Q: What surface of the target, the XisI protein from Cyanophyceae, does this 91-residue minibinder cover?

The target is: MTKSSNYRQIIKKLLTGYYEMAVQGSINLNKIELDKLETDERLAFDEERDQYLWFCSGWEGKNRVRHINMYLQIKDSKIWVEEDNTDLWVVDDLLAAGIPKQDIVLGFHHPSKRAFTEFAPV

The starting binder is: RKPFAVVELSSGTTLYFRRYGIFSEENGKVLIPFPNRQLKLRVLERLLEEDAKEKIRELFRSQGLELTDEDLEEVRKTFREMYEELKKELQ

Predicted complex (target, then binder):
Amino acid sequence: MTKSSNYRQIIKKLLTGYYEMAVQGSINLNKIELDKLETDERLAFDEERDQYLWFCSGWEGKNRVRHINMYLQIKDSKIWVEEDNTDLWVVDDLLAAGIPKQDIVLGFHHPSKRAFTEFAPV
Amino acid sequence: RKPFAVVELSSGTTLYFRRYGIFSEENGKVLIPFPNRQLKLRVLERLLEEDAKEKIRELFRSQGLELTDEDLEEVRKTFREMYEELKKELQ
Repeated sequence: MTKSSNYRQIIKKLLTGYYEMAVQGSINLNKIELDKLETDERLAFDEERDQYLWFCSGWEGKNRVRHINMYLQIKDSKIWVEEDNTDLWVVDDLLAAGIPKQDIVLGFHHPSKRAFTEFAPV
Repeated sequence: RKPFAVVELSSGTTLYFRRYGIFSEENGKVLIPFPNRQLKLRVLERLLEEDAKEKIRELFRSQGLELTDEDLEEVRKTFREMYEELKKELQ
């Protein structure tokens, strides 16, 4: 298994687990009558281009709701964390899965800030 | 990861208030999910409304957890603490 093939499996497993937790728990959200908030959780994996999204979309009343929960990509054999709008701290889960810090890029940081982190700048 | 708060119900059941969701002692099943910070804000705002008290009690009851008035007060106090921390983080 190549390094990138291993990283694809780790990313898919993590995002699928987060998604399943959110879907399972969404039934309980209906019980507190968030009546004007109607959203669905979504996964979108493009393994050919190494783009991995967990997002939600829907409506709050007449207002469009759309949020990227988490967006990861694989680029140059490294995992780029492009967006983490959750409190899961996906970097911690990536490290726990055995991915070294030098293979993780904090894509949500401007390039000039990445040199001041423990993670890869590119 | 250390939860935001741990609340022991009068029944003896422990609730774990994690930053991404509220769980009972049974790991893997979330009582109230917070999949992203924007949704978390909306959910916490709802949970703090006065007319949500009985809905919270009904939610917990549907999961086999009966909240006393004291339990409900402690749970809602914890919701408020989470909400205030989240608002500060989103500034």

A: It covers a target helix from M21 to I32, the following loop with L34 and L37, strand residues including W54 and H67, and a loop around the acidic D87. The structures are modeled, so read every effect on binding as a prediction, not a measurement.

Q: With the start as our working design, what do the binder mutations F23Y, L39F and L47R do?

A: F23 grazes target M21, while L39 and L47 rest against target L37 and I32. This variant is expected to hurt greatly. It cannot be placed reliably on the target, so contacts offer no explanation, though added bulk and charge may disturb the hydrophobic fit.

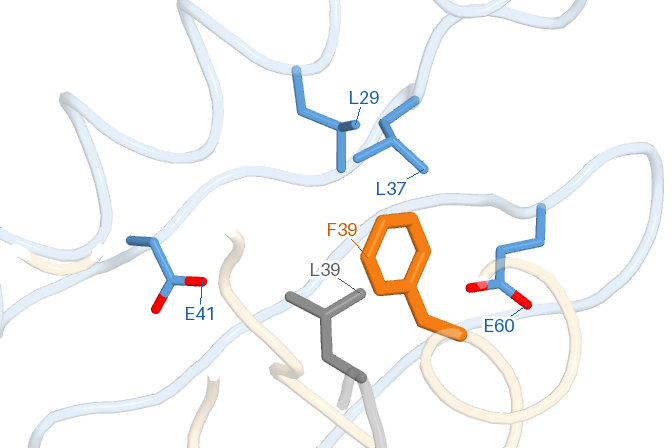
L39F near target L29, L37 and E41, with the old side chain gray, the new one orange and target residues blue. These views use one predicted model apiece and draw its polar contacts as dashes; the description keeps to bonds found in a majority of the models.

Q: What about Y20K, P33L and R37A?

A: Y20 touches target M21, D87 and L88, and P33 meets target G25 and L29. R37 hydrogen-bonds to target N85 and T86 and forms a salt bridge with D87. Together the mutations are expected to hurt. K20 keeps only L88, L33 shifts to target M21 and A22, and A37 makes no lasting contact. Binder P35 also loses its packing. Stripping away the arginine's polar network is one plausible cause.

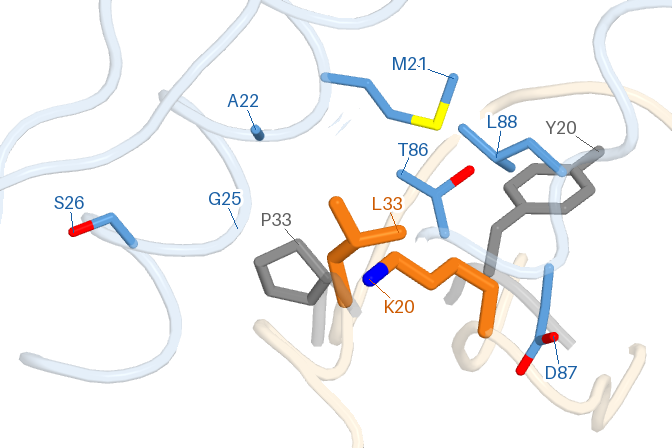
P33L and Y20K with target M21, A22, G25, D87 and L88.

Q: And K40I alone?

A: K40 forms a salt bridge with target D87. Replacing it is expected to hurt badly. Isoleucine finds no stable partner, suggesting that this acidic spot needs a positive side chain opposite it.

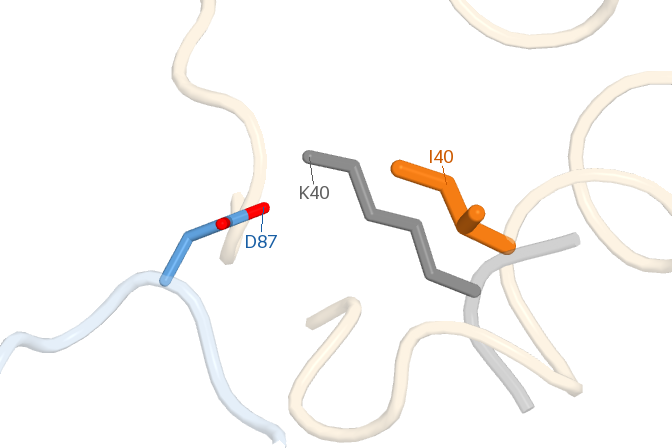
K40I beside target D87.

Q: What does Q63N do?

A: Q63 hydrogen-bonds to target N28. Predicted binding stays about level, so the working design keeps glutamine. The shorter amide makes the same bond, which probably explains the tolerance.

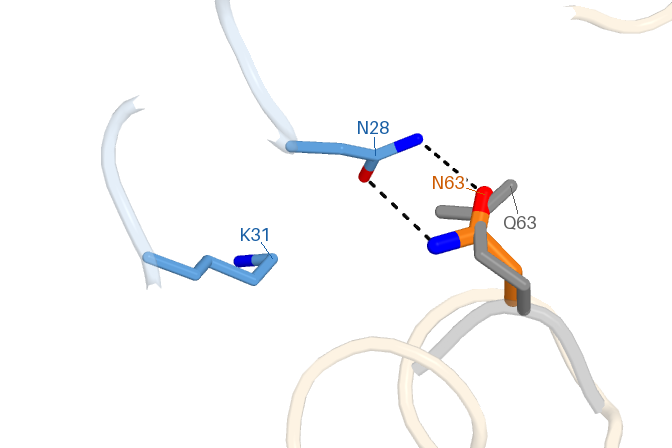
Q63N with target N28 and K31.

Q: How about R1S, L31V and Q38E?

A: R1 lies against target W89, the L31 backbone bonds to target N28, and Q38 touches target H67. The combination is expected to hurt. S1 lets go of W89, while the other two contacts persist. That loss, or a new negative charge near an acidic surface, could be responsible.

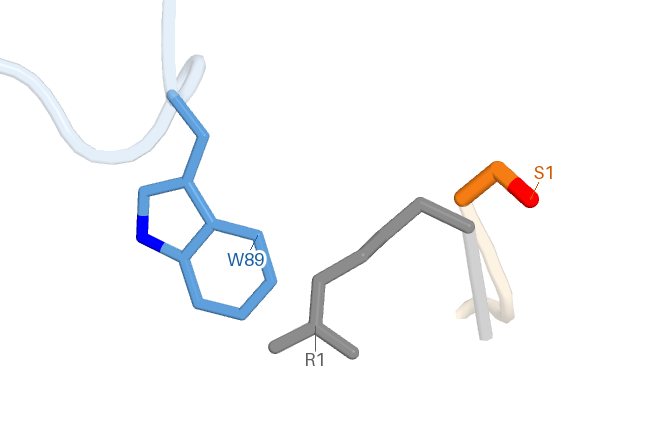
R1S near target W89.

Q: And R1G, I22V and Q63F?

A: R1 again meets target W89, I22 has no regular target partner, and Q63 bonds to target N28. These are also expected to hurt. Glycine loses W89, and F63 leans on N28 without the hydrogen bond. Binder P35 sheds some packing too, so the cost may be shared.

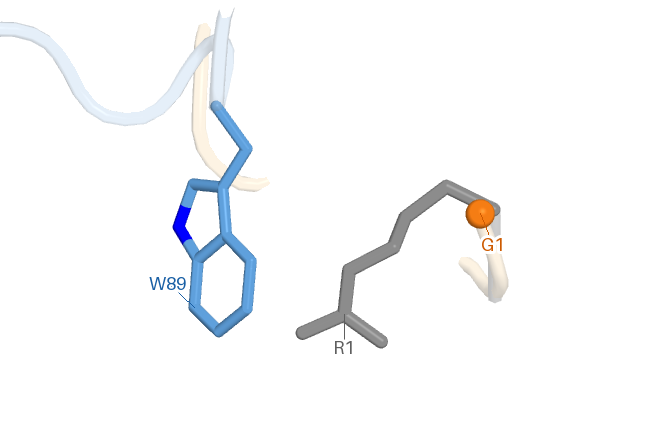
R1G near target W89.

Q: What happens with K29L, L39E and L47N?

A: K29 skims target Q24, while L39 and L47 contact target L37 and I32. This set is expected to hurt severely. The binder shifts: its L29 meets target M21 and Q24, E39 bonds to target H67, and N47 only brushes target L34. The backbone bond to target N28 disappears. Making both leucines polar probably loosens the helix from its hydrophobic patch.

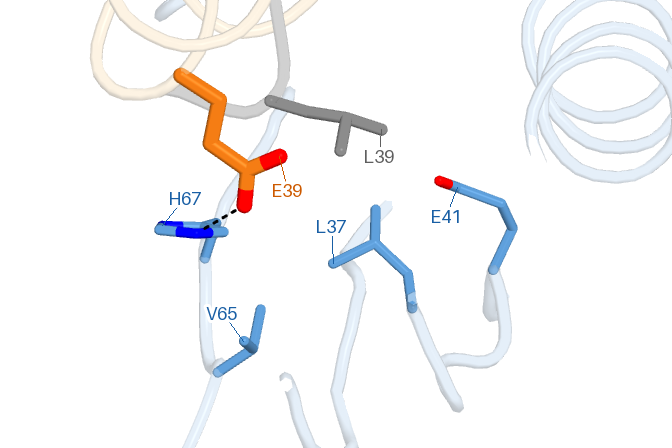
L39E among target L37, E41, V65 and H67.

Q: What about R46K?

A: R46 bonds to the backbone of target I32 and lies along I32 and L34. Although the charge is preserved, the mutation is expected to hurt a great deal. Lysine just grazes L34, so positive charge alone seems insufficient here.

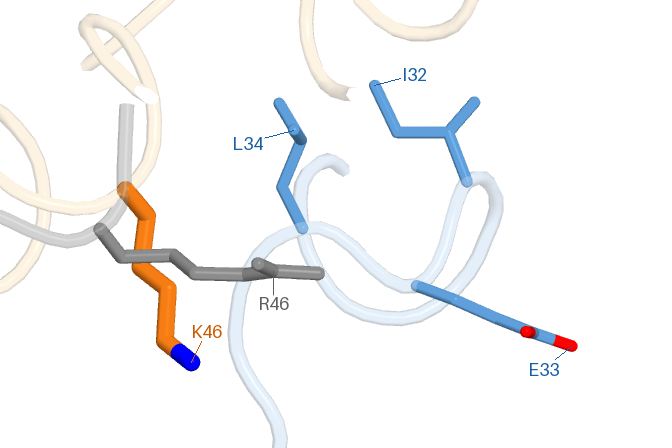
R46K beside target I32, E33 and L34.

Q: And L31I with R46F?

A: L31 has its backbone bond to target N28, and R46 its contacts with target I32 and L34. The pair is expected to help and becomes the working design. I31 keeps the bond, F46 spreads across target L34, D35 and L37, and binder V30 gains packing against target Q24 and G25. A broad ring may suit this leucine-bearing loop, but neither mutation can take the credit alone.

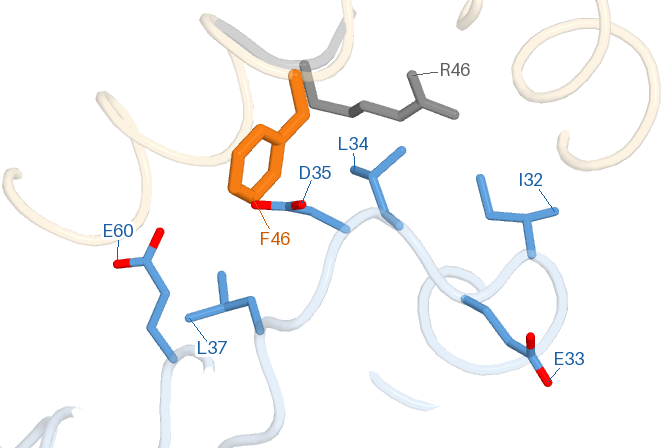
R46F with target I32, L34, D35 and L37.

Q: From there, what do Y20F and L86V do?

A: Y20 now touches target L88, and L86 makes no sustained target contact. They are expected to hurt substantially. F20 keeps L88 and V86 stays out of contact, while binder Q38 loses a bond to target N85. Other contacts are gained, so the interface does not readily explain so large a drop.

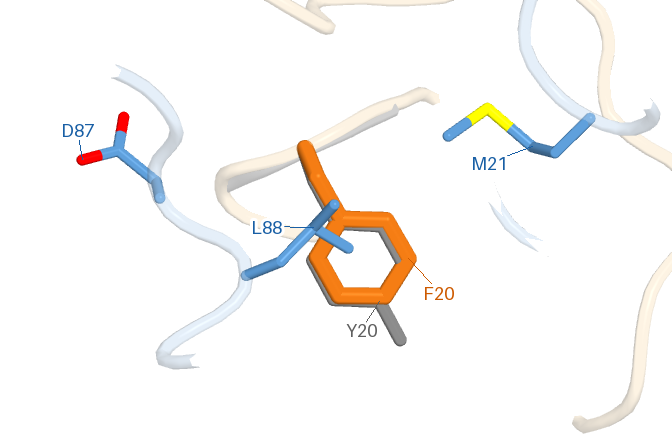
Y20F near target M21, D87 and L88.

Q: How do Q38I and Q63N fare?

A: Q38 touches target H67 and bonds to N85, while Q63 bonds to target N28. This variant is expected to hurt. N63 retains its bond, and I38 still meets H67 but cannot bond to N85. Since Q63N was neutral earlier, Q38I is the likelier cause.

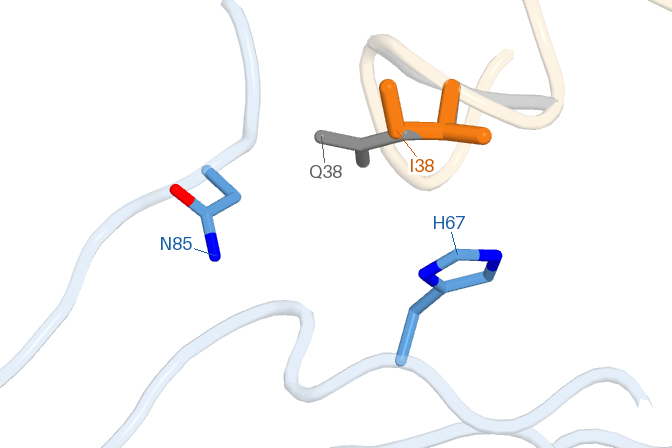
Q38I with target H67 and N85.

Q: What about V43I?

A: V43 sits at the edge of contact with target L29, L34 and L37. The mutation is expected to help, and it joins the working design. Isoleucine settles against L29, its extra carbon probably filling a small hydrophobic gap.

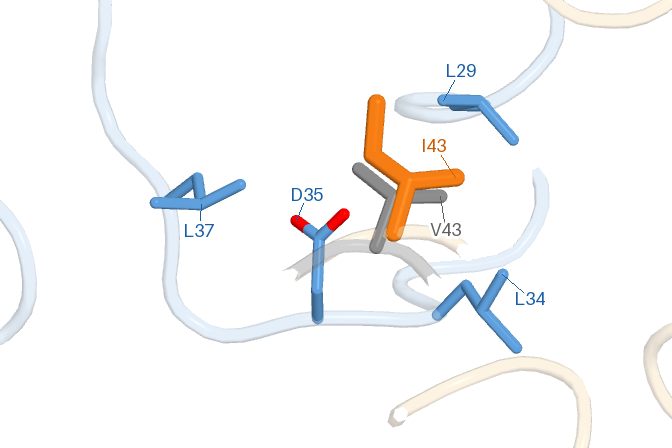
V43I among target L29, L34 and L37.

Q: And Y20F, I31L and E89D?

A: Y20 contacts target L88, the I31 backbone bonds to target N28, and E89 sits near the like-charged target D87. Together they are expected to hurt heavily. Yet F20 adds target Y18, M21, A22 and W54, L31 keeps its bond, and D89 is clear of D87. These contacts leave the result unexplained: a busier interface need not be a better one.

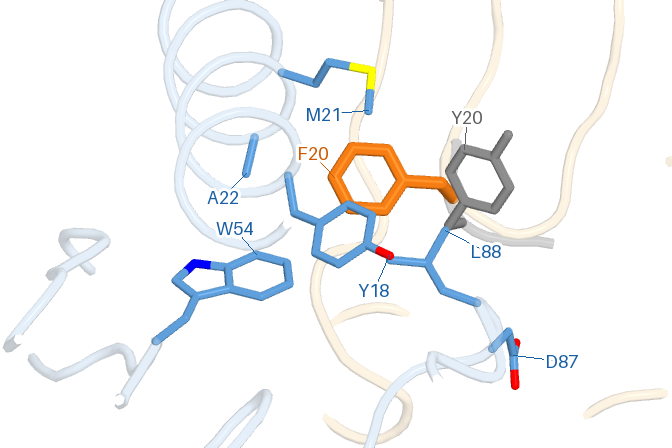
Y20F among target Y18, M21, A22, W54 and L88.

Q: What do R1S, P35Q and L39Y do?

A: R1 now bonds to the target L88 backbone and pairs with target D93. P35 nestles against target A22, E41 and W54, and L39 against target L37. The variant is expected to hurt sharply. S1 loses its partners, Q35 adds a bond to E41, and Y39 keeps L37. Nearby, binder N36 and Q38 lose contacts with target N85, perhaps because the rigid proline helped position them or tyrosine crowds the site.

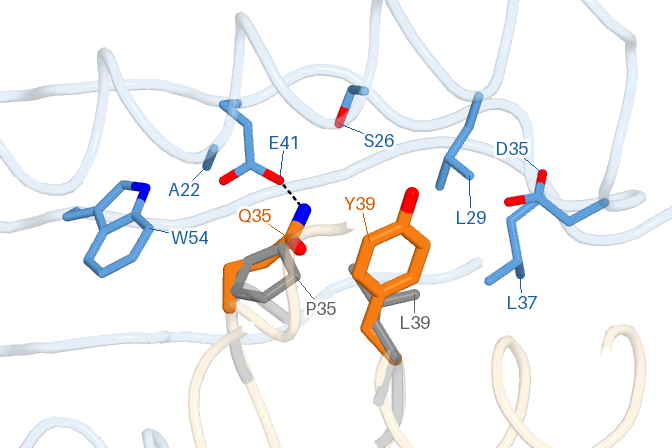
P35Q and L39Y with target A22, L37, E41 and W54.

Q: How about R19Y and F46L?

A: R19 lies against target D87, and F46 now against target L34 only. Little change is expected, and neither is carried forward. Y19 keeps D87, and L46 covers target L34, D35 and L37, suggesting that packing there does not require a ring.

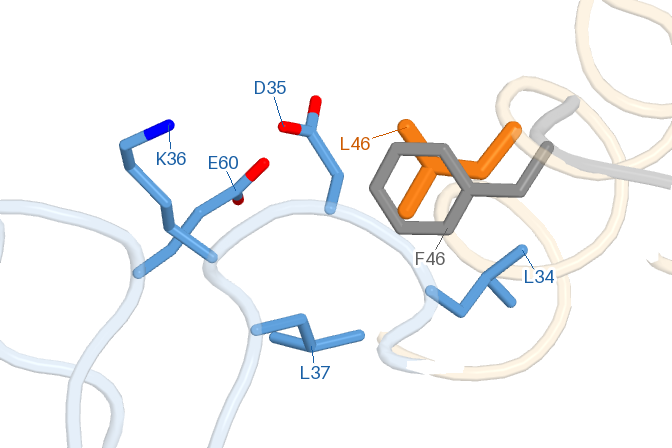
F46L beside target L34, D35 and L37.

Q: And Y20F by itself?

A: Y20 rests on target L88. Removing its hydroxyl is expected to hurt. F20 keeps L88 and adds target M21, but binder R1 loses its bond to L88 and binder N36 its packing against target N69. The hydroxyl may suit the polar edge near target D87, though no specific bond accounts for it.

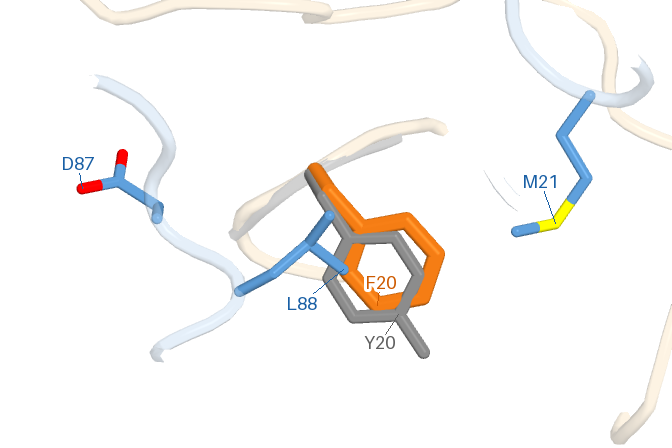
Y20F with target M21, D87 and L88.

Q: What happens with P33A, F46R and Q63N?

A: P33 touches target A22, G25 and L29, F46 meets target L34, and Q63 bonds to target N28. This combination is expected to help, and all three enter the working design. A33 moves onto target M21, R46 keeps L34, and N63 hardly reaches N28. Binder Y20 regains target M21 and D87. The small alanine may let its strand settle differently, but its effect is not isolated.

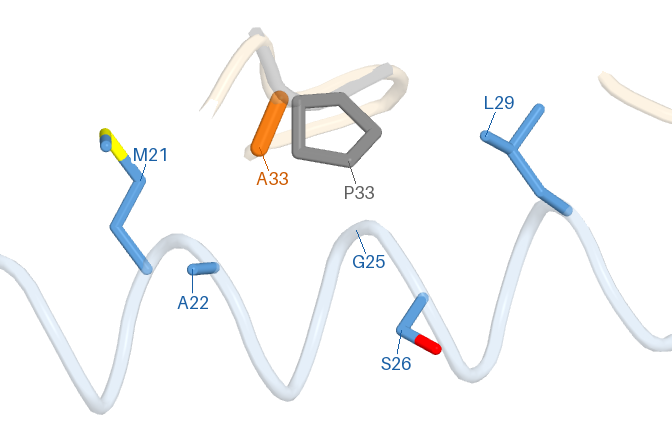
P33A near target M21, A22, G25 and L29.

Q: And V30A with E58P?

A: V30 contacts target M21 and Q24 and makes a backbone bond to N28, while E58 touches target I32. The pair is expected to hurt. A30 keeps only the bond, P58 loses I32, and binder K55 loses its bond to the target E33 backbone. Reduced packing and a proline within a helix could both contribute.

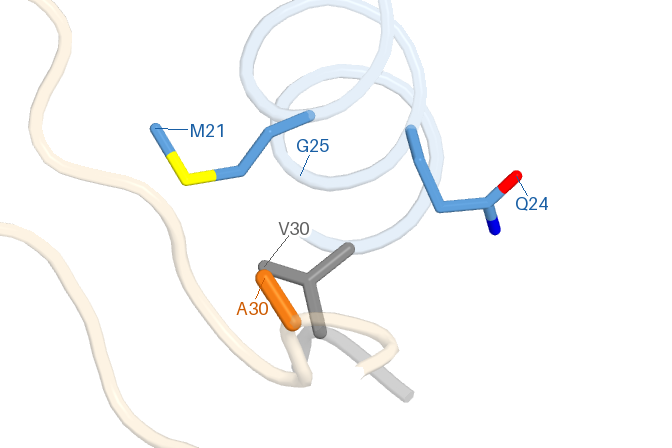
V30A beside target M21, Q24 and G25.

Q: Which design comes out best overall?

A: The working design carrying L31I, P33A, V43I and Q63N, with position 46 back to arginine. It is predicted to bind far better than the start, and its interface is modeled with confidence.

Its sequence is: RKPFAVVELSSGTTLYFRRYGIFSEENGKVIIAFPNRQLKLRILERLLEEDAKEKIRELFRSNGLELTDEDLEEVRKTFREMYEELKKELQ

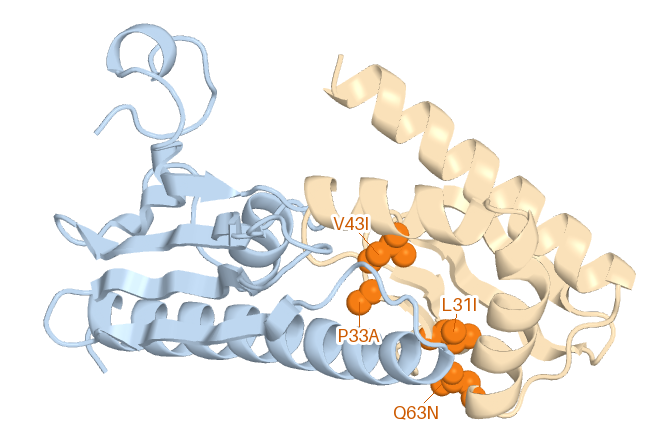
The final complex, with the target pale blue, the binder pale orange and side chains that differ from the start as orange spheres.

Q: So what does this target want from a binder?

A: The predictions favor positive and polar groups facing target N85 and D87: binder R37 and K40 for salt bridges and Q38 for a hydrogen bond, with N36 bonding to target N69 nearby. Against target L37 and L29, they favor aliphatic side chains, leucine at binder position 39 and isoleucine at 43. Binder Y20, V30 and A33 gather around target M21, backbone bonds hold target N28, and binder P35 sits against target W54. Binder position 46 seems to need solid packing on target L34, which arginine, phenylalanine or leucine can supply, depending on the accompanying mutations.

Single mutations argue against isoleucine at binder position 40, lysine at 46 and phenylalanine at 20. Less certainly, because those mutations came in groups, the predictions also disfavor aromatic or acidic residues at 39, polar ones at 47, a shortened R1 and proline in the helix at 58.